Mutational analysis of a nanobody modelled against a DUF6922 domain-containing protein

The starting design was a 114-residue nanobody (VHH) set against a largely helical surface of its target, a DUF6922 domain-containing protein from the Parcubacteria group. All structures and mutational effects described here came from computation, and none was measured experimentally.

Target sequence: MAMSKHLKATPSRKIPKELAPLFWSYRTDDLDIEKDRRVITEQTINYGTWAQWQWLARTYGKKMVRDTLSQTPKTAIRPGALTLASLIFDIQ

Starting nanobody sequence: QVQLQESGGGLVQAGGSLRLSCAASGSISSDDGMGWYRQAPGKQREFVAISIGENRYYAGSVKGRFTISRDNAKNTVYLQMNSLEPEDTAVYYCNVINHDSQYWGQGTQVTVSA

A model of the two together, with the target as the first chain:
């Protein structure tokens, strides 16, 4: 099964500059959208604007955000943010 | 620090319509959720609809019959309720949700007679 290996560059997996303020405790250049999904999701849900939540949903998809938050202790998410995320992402 | 005042409840015949309003005082961002929950006698309070940013979300039982709208300049959210059924009878509560907490109004009674 042949794969197209001539494509050298993967798309940037760095967070957009617009989200950088959410990651004040991290070296944002070291954050990877795939590897750091949990941190990116938690910080965005806890502190993000609605536009940043929409970016999160577009980037990971509704199901992946729901699954990530379902694996997150409820005490790690601010109570109002958890309520909103439960409505928006269908979290039980 | 958010105070909520509902209005527009009442008695209506099945198939009829009502429009609820809720004015919020205090500091409200357009990114905060403003919406409605309801509680029928003997049942748990349940989600009806919420407005956040440009998006609107509805409980499945009301989708297509109820419409939420919001006037950010007036800090007011509205619920247009059409095709009302006796099962819609409940106290309707205005709700504001931010990252930290929720705020609730006193509730307004909606009664739908058969």
């Amino acid at each position: 099964m042949a794969m197209s290996k001539h494509l050298k560059a993967t798309p940037s997996r760095k967070i957009p500059k617009e989200l950088a303020p959410l990651f004040w405790s991290y070296r944002t250049d070291d954050l990877d959208i795939e590897k750091d999904r949990r941190v990116i999701t938690e910080q965005t849900i806890n502190y993000g604007t609605w536009a940043q939540w929409q970016w999160l949903a577009r980037t990971y998809g509704k199901k992946m955000v729901r699954d990530t938050l379902s694996q997150t202790p409820k005490t790690a998410i601010r109570p109002g943010a958890l309520t909103l995320a439960s409505l928006i992402f269908d979290i039980q | 620090q958010v105070q909520l005042q509902e209005s527009g409840g009442g008695l209506v015949q099945a198939g009829g319509s009502l429009r609820l309003s809720c004015a919020a005082s205090g500091s409200i961002s357009s990114d905060d959720g403003m919406g409605w929950y309801r509680q029928a006698p003997g049942k748990q309070r349940e989600f009806v609809a919420i407005s956040i940013g440009e998006n609107r979300y509805y409980a499945g039982s009301v989708k297509g019959r109820f419409t939420i709208s919001r006037d950010n300049a007036k800090n007011t959210v509205y619920l247009q309720m059409n095709s009302l059924e006796p099962e819609d009878t409940a106290v309707y509560y205005c709700n504001v949700i931010n990252h930290d907490s929720q705020y609730w109004g006193q509730g307004t009674q909606v009664t739908v007679s058969a």

Residues are numbered sequentially along each chain, without an antibody numbering scheme. In the starting model, nanobody D31 in CDR1 lay against target T49 and W50. CDR2 also gathered around W50, through I52, N55 and Y57, while its E54 and N55 were hydrogen bonded to target Q54. Target L84, L87 and I88 formed a hydrophobic patch met by nanobody I52, I50, Y57, framework F47 and CDR3 I97. Also in CDR3, H99 lay beside target N46, R78 and A81 and bonded to the backbone of G48, G80 and A81, and D100 formed a salt bridge with target R78. Each nanobody mutant was built on and compared with the current lead, initially this design.

The CDR2 mutation N55D strengthened the modelled interaction. The asparagine had rested on target W50 and hydrogen bonded to Q54; the aspartate kept these contacts and added a hydrogen bond to W50, plausibly because a carboxylate is a good acceptor for the indole NH. Nanobody D100 also gained a backbone hydrogen bond with target G80, although I50, E54 and I97 lost their contacts with target L87, Q54 and L84, respectively. This mutant became the current lead.

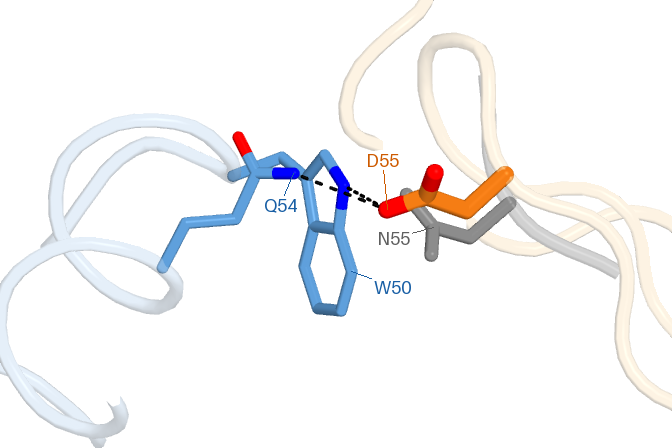
N55D beside target W50 and Q54, with the old side chain in gray, the new one in orange and target residues in blue. Only one of the repeated predictions is pictured each time, with dashes for its possible hydrogen bonds; the description keeps to bonds found in a majority of the models.

With Y57W+I97S, in CDR2 and CDR3, the modelled interaction became much weaker. Tryptophan met the same target residues as the tyrosine, W50 and I88, whereas serine gave up the isoleucine's contacts with G80 and T83 and lay against L84. Nanobody D31 and D100 lost their hydrogen bonds to the target backbone, despite new bonds from N98 and Q102. A small polar residue may suit the surface near L84 poorly, but the mutations were not separated.

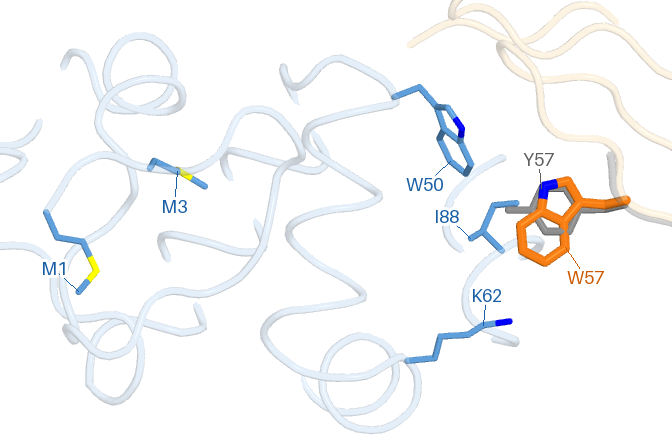
Y57W with nearby target residues, including W50 and I88.

D31A, in CDR1, weakened the modelled interaction. In the current lead, the aspartate lay against target T49 and W50 and hydrogen bonded to the W50 backbone, while alanine only grazed W50. An aspartate near the start of a helix can accept a bond from an exposed backbone NH, which a methyl group cannot do. New hydrophobic contacts from nanobody I52 and I97 evidently did not compensate.

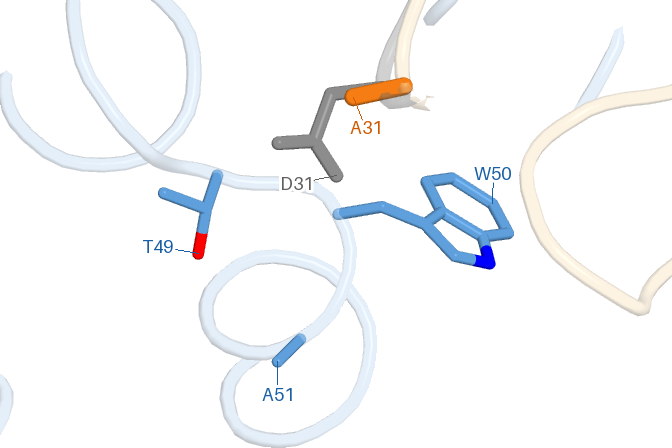
D31A alongside target T49, W50 and A51.

The modelled interaction was essentially unchanged by I97V. Valine covered target G80 and T83 just as isoleucine had, suggesting that a slightly shorter branched hydrophobic side chain was sufficient at this CDR3 position. With no clear gain, the current lead was retained.

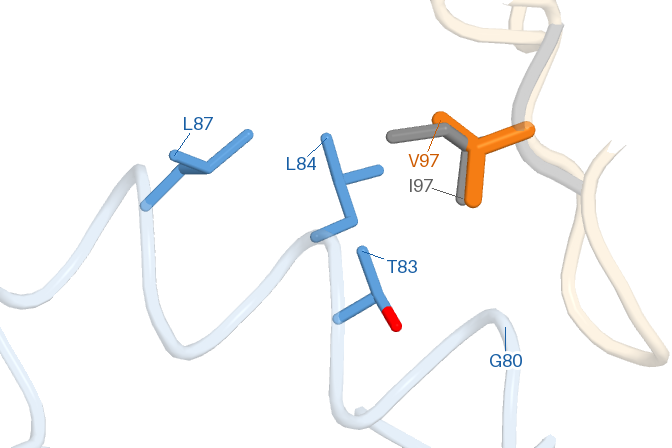
I97V facing target G80, T83, L84 and L87.

The CDR3 pair H99D+Q102S made the modelled interaction far weaker. The mutant could not be placed reliably on the target, so its contacts could not be described. In the current lead, H99 lay among target N46, Y47, R78 and A81 and bonded to the backbone of G48, G80 and A81, while Q102 touched T83. Replacing so well connected a histidine with a short, charged residue was the likelier cause, though Q102S may have contributed.

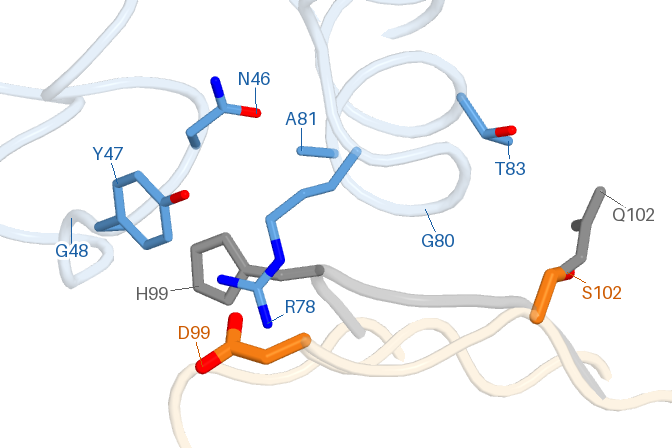
H99D+Q102S laid onto the pose of the current lead, with target N46, Y47, G48, R78, G80, A81 and T83.

A weaker modelled interaction resulted from D31F+D55Y. Phenylalanine spread across target T49, W50, W53 and L84 but lacked the aspartate's bond to the W50 backbone. Tyrosine at position 55 met target W50 and I88 without hydrogen bonding to W50 or Q54, and nanobody Y57 lost contact with W50. Although nanobody E54 regained its bond to Q54, the added hydrophobic contact apparently did not repay the polar contacts given up.

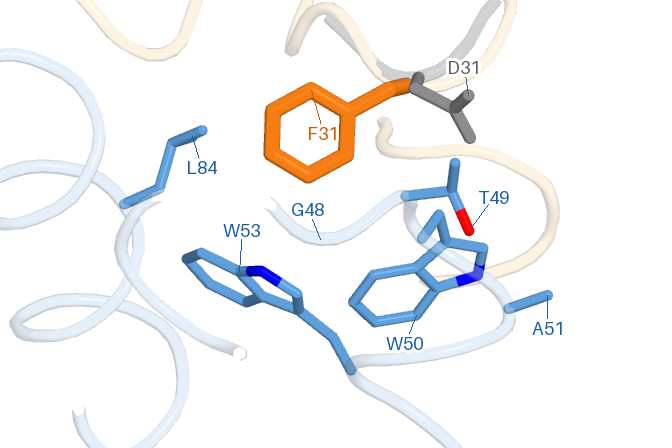
D31F among target T49, W50, W53 and L84.

For D31Y, the modelled interaction was weaker than in the current lead. Tyrosine lay against target W50 but lost the contact with T49 and the backbone hydrogen bond, and nanobody D100 no longer bonded to target G80. Together with D31A, this suggested that neither a small side chain nor an aromatic ring was, by itself, a substitute for the aspartate.

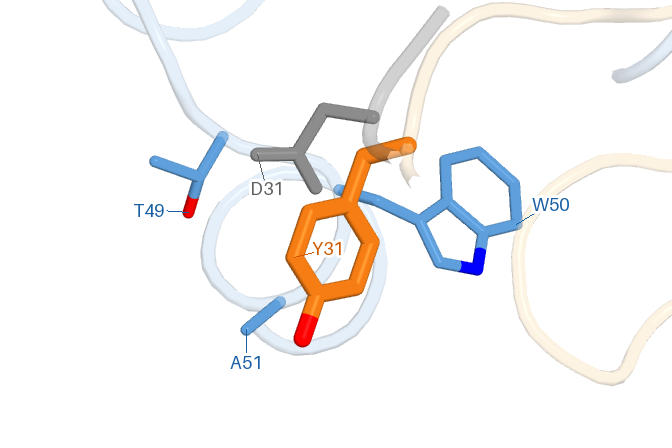
D31Y next to target T49, W50 and A51.

Combining I52L+D55V in CDR2 weakened the modelled interaction. Isoleucine 52 had bridged target W50 and L84; leucine stayed with W50, bonding to it through its own backbone, but left L84. Valine also touched W50 but could not reproduce the aspartate's hydrogen bonds to W50 and Q54, and nanobody Y57 traded contact with W50 for target L87. Either mutation could have been responsible.

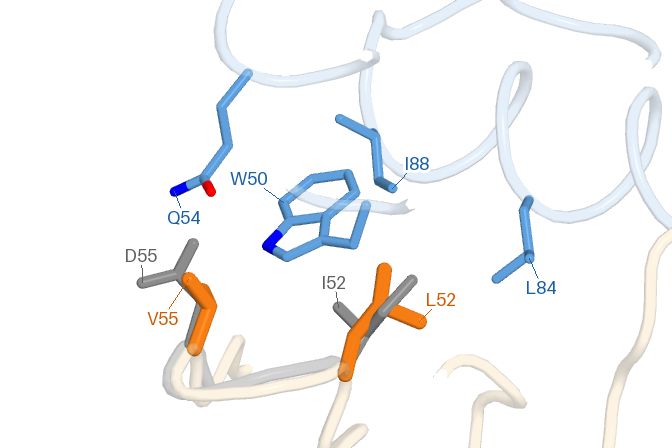
I52L+D55V with target W50, Q54, L84 and I88.

H99I gave a weaker modelled interaction. Isoleucine found hydrophobic contacts with target Y47, W53 and A81, but the histidine's contacts with N46 and R78 disappeared, as did the hydrogen bonds to G48, G80 and A81. Nanobody D31 also lost its hold on target T49 and the W50 backbone. The site thus seemed to favor a ring that could both fill space and hydrogen bond, and that may have helped to position the CDR3 backbone.

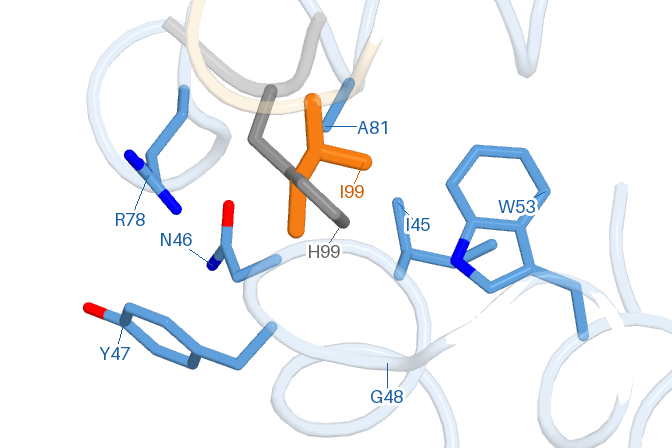
H99I surrounded by target N46, Y47, G48, W53, R78 and A81.

D55S made no appreciable difference to the modelled interaction. Serine remained against target W50 but lacked the aspartate's hydrogen bonds to W50 and Q54. The contacts did not explain this tolerance, which showed that these bonds were dispensable and cast doubt on them as the whole reason for the gain from N55D. The aspartate was kept.

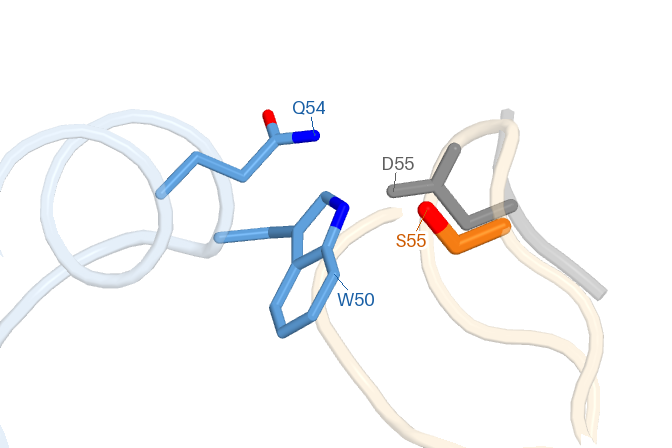
D55S near target W50 and Q54.

The modelled interaction weakened sharply with D31I+D100L. Isoleucine made no consistent contact where D31 had met target T49 and W50. Leucine only brushed target R78, P79 and G80, losing both the salt bridge to R78 and the backbone bond with G80. Removing polar anchors from CDR1 and CDR3 together probably accounted for the size of the effect, though the share of each was unknown.

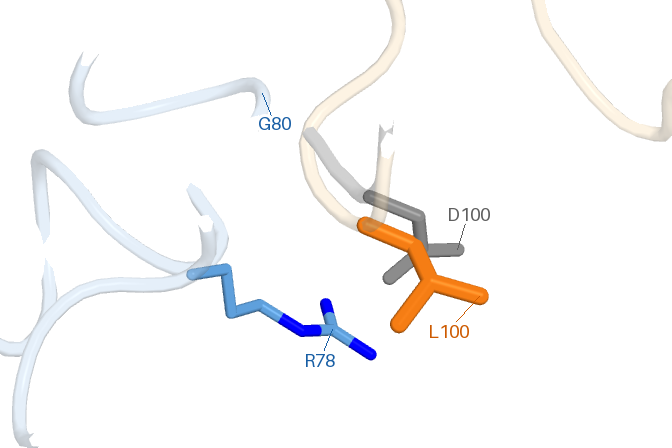
D100L beside target R78 and G80.

D31G+G53Q left the modelled interaction about as strong as before. Glycine lost the aspartate's contacts with target T49 and W50, while glutamine in CDR2 settled against W50, which G53 had scarcely reached. Nanobody I52 and I97 gained contacts with target I88 and L84, but these had also appeared in D31A. The glutamine may therefore have offset the loss at position 31, or glycine may simply have been better tolerated than alanine. Neither mutation was carried forward.

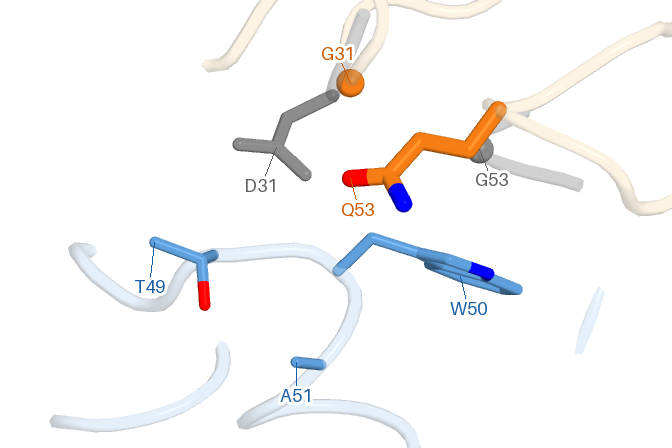
D31G+G53Q with target T49, W50 and A51.

With G33A+Y57I, in CDR1 and CDR2, the modelled interaction grew stronger. Alanine lightly touched target L84, where glycine had made no consistent contact. Isoleucine gave up the tyrosine's contact with target W50 and only skimmed I88. Elsewhere, nanobody I50 and I97 regained contact with target L87 and L84, while D31 no longer leaned on W50 but kept its backbone bond. The nanobody may have seated better on the hydrophobic patch, although the direct contacts explained little and neither mutation could be credited alone. This mutant, which retained N55D, became the current lead.

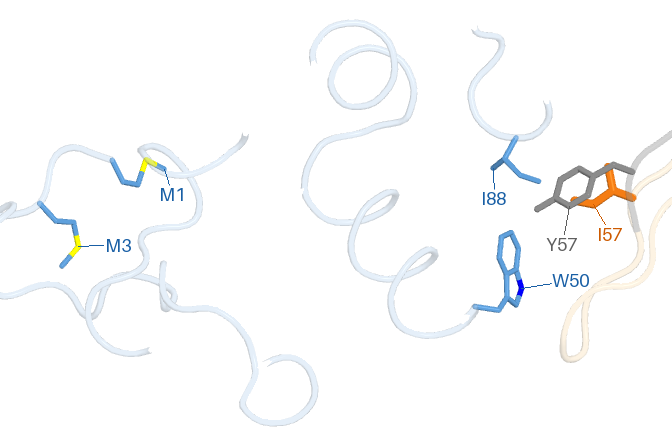
Y57I with nearby target residues, including W50 and I88.

No clear change in the modelled interaction followed D31L+D100E. Leucine exchanged the aspartate's contacts with target T49 and the W50 backbone for hydrophobic contacts with W50, W53 and L84, and nanobody A33 drew closer to L84. Glutamate kept the backbone bond with target G80 but not the salt bridge to R78. The hydrophobic gains may have balanced the polar losses; at least in this combination, neither aspartate was essential. The current lead stayed in place.

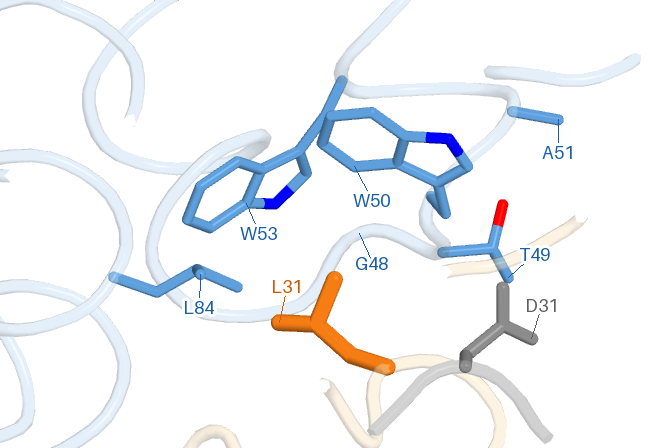
D31L among target T49, W50, W53 and L84.

D31P+D55S weakened the modelled interaction. Proline made no lasting target contact in place of those with T49 and the W50 backbone. Serine still touched and hydrogen bonded to target W50 but lost Q54, and nanobody I97 lost contact with target T83. Because D55S alone had been neutral in the earlier lead, the proline, which restricts loop conformation and offers no polar side chain, was the more likely cause.

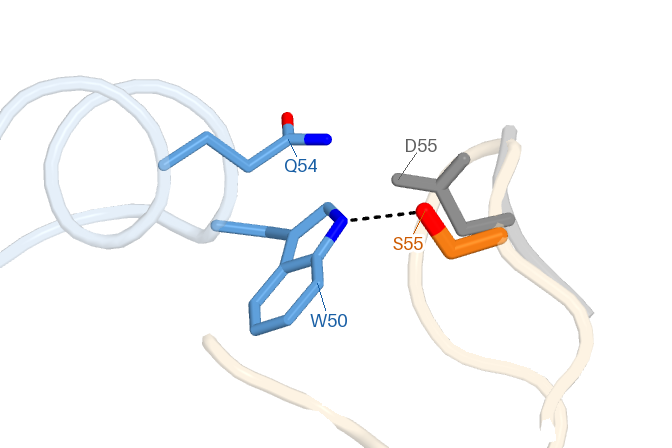
D55S, from the D31P+D55S mutant, beside target W50 and Q54.

The CDR3 mutant I97M+S101Q showed a weaker modelled interaction. Methionine kept the isoleucine's contacts with target T83 and L84 but lost G80, whereas glutamine, like the serine before it, made only glancing contact with G80. A flexible, unbranched chain may have fitted this helix face less snugly than isoleucine or valine, although a cost from S101Q could not be excluded.

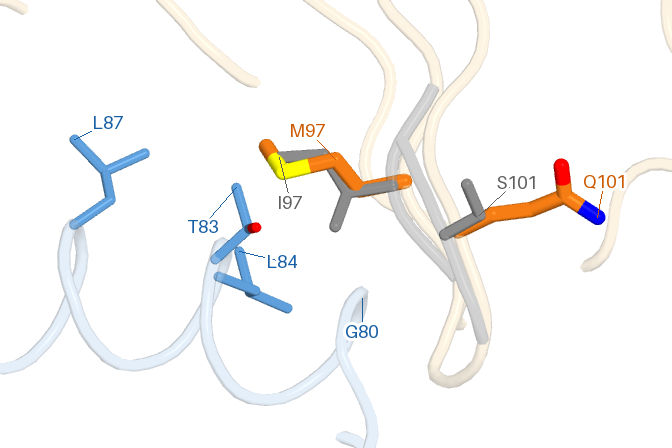
I97M+S101Q along target G80, T83, L84 and L87.

H99N+D100L produced a much weaker modelled interaction. Asparagine retained only a faint contact with target R78 and none of the histidine's hydrogen bonds, and leucine lay against R78 without the salt bridge or the backbone bond with G80. Nanobody D31 and I50 also lost their target contacts, suggesting that disturbing this part of CDR3 loosened the wider interface. Polarity at position 99 was not enough to preserve the network in this pairing.

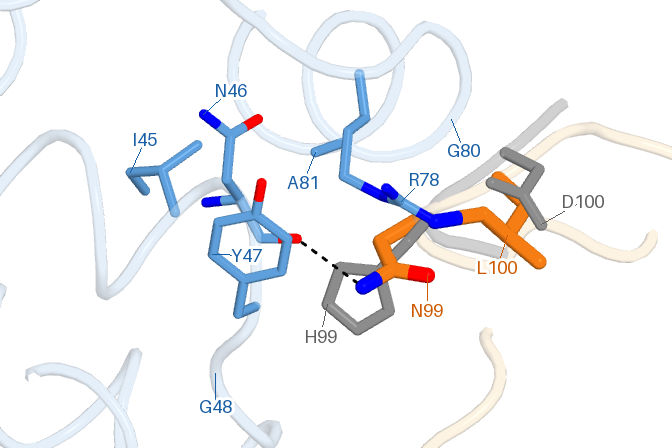
H99N+D100L with target N46, Y47, G48, R78, G80 and A81.

With I97W+Q102V, the modelled interaction fell far below that of the current lead. Tryptophan kept target T83 and L84 and reached L87 but lost G80, while valine made fuller contact with T83 than the glutamine had. The contacts did not account for so large a loss. The indole may have been too bulky for the site, but its effect was not isolated.

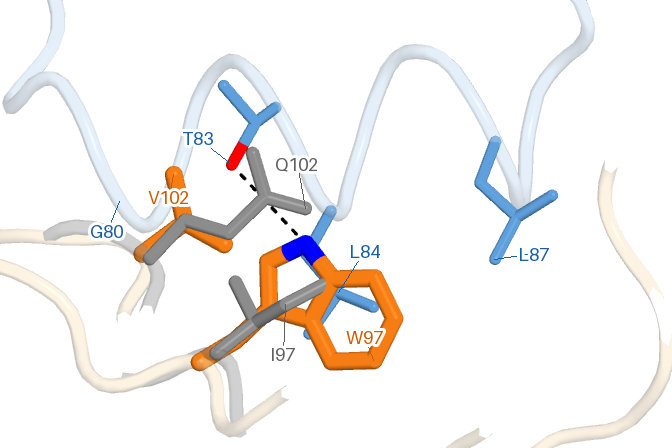
I97W+Q102V against target G80, T83, L84 and L87.

The best design overall was therefore G33A+N55D+Y57I. Its modelled interaction was far stronger than that of the starting design, and its interface was predicted with confidence.

Final nanobody sequence: QVQLQESGGGLVQAGGSLRLSCAASGSISSDDAMGWYRQAPGKQREFVAISIGEDRIYAGSVKGRFTISRDNAKNTVYLQMNSLEPEDTAVYYCNVINHDSQYWGQGTQVTVSA

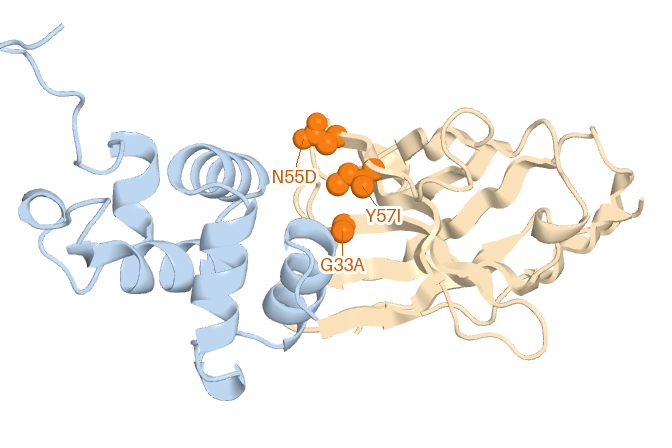
The final complex, with the target in pale blue, the nanobody in pale orange and the side chains that differ from the start as orange spheres.

Overall, the predictions favored a binder that joined polar anchors to compact hydrophobic contacts. In CDR3, they favored histidine at position 99, bonded to the backbone of target G48, G80 and A81, and an acidic residue at position 100 near R78 and G80. Position 97 suited isoleucine or valine against target G80 and T83. Around target W50, they favored aspartate or serine at binder position 55 and aspartate at position 31, where glycine and leucine were tolerated only in the paired mutants tested. Binder F47 and I50 covered target L87 and I52 met W50, while alanine at 33 and isoleucine at 57 were favored as a pair. The predictions argued against replacing H99 and against alanine or tyrosine at position 31. With less certainty, since these came in pairs, they also disfavored phenylalanine, isoleucine or proline at 31, tyrosine or valine at 55, serine, methionine or tryptophan at 97, and leucine at 100.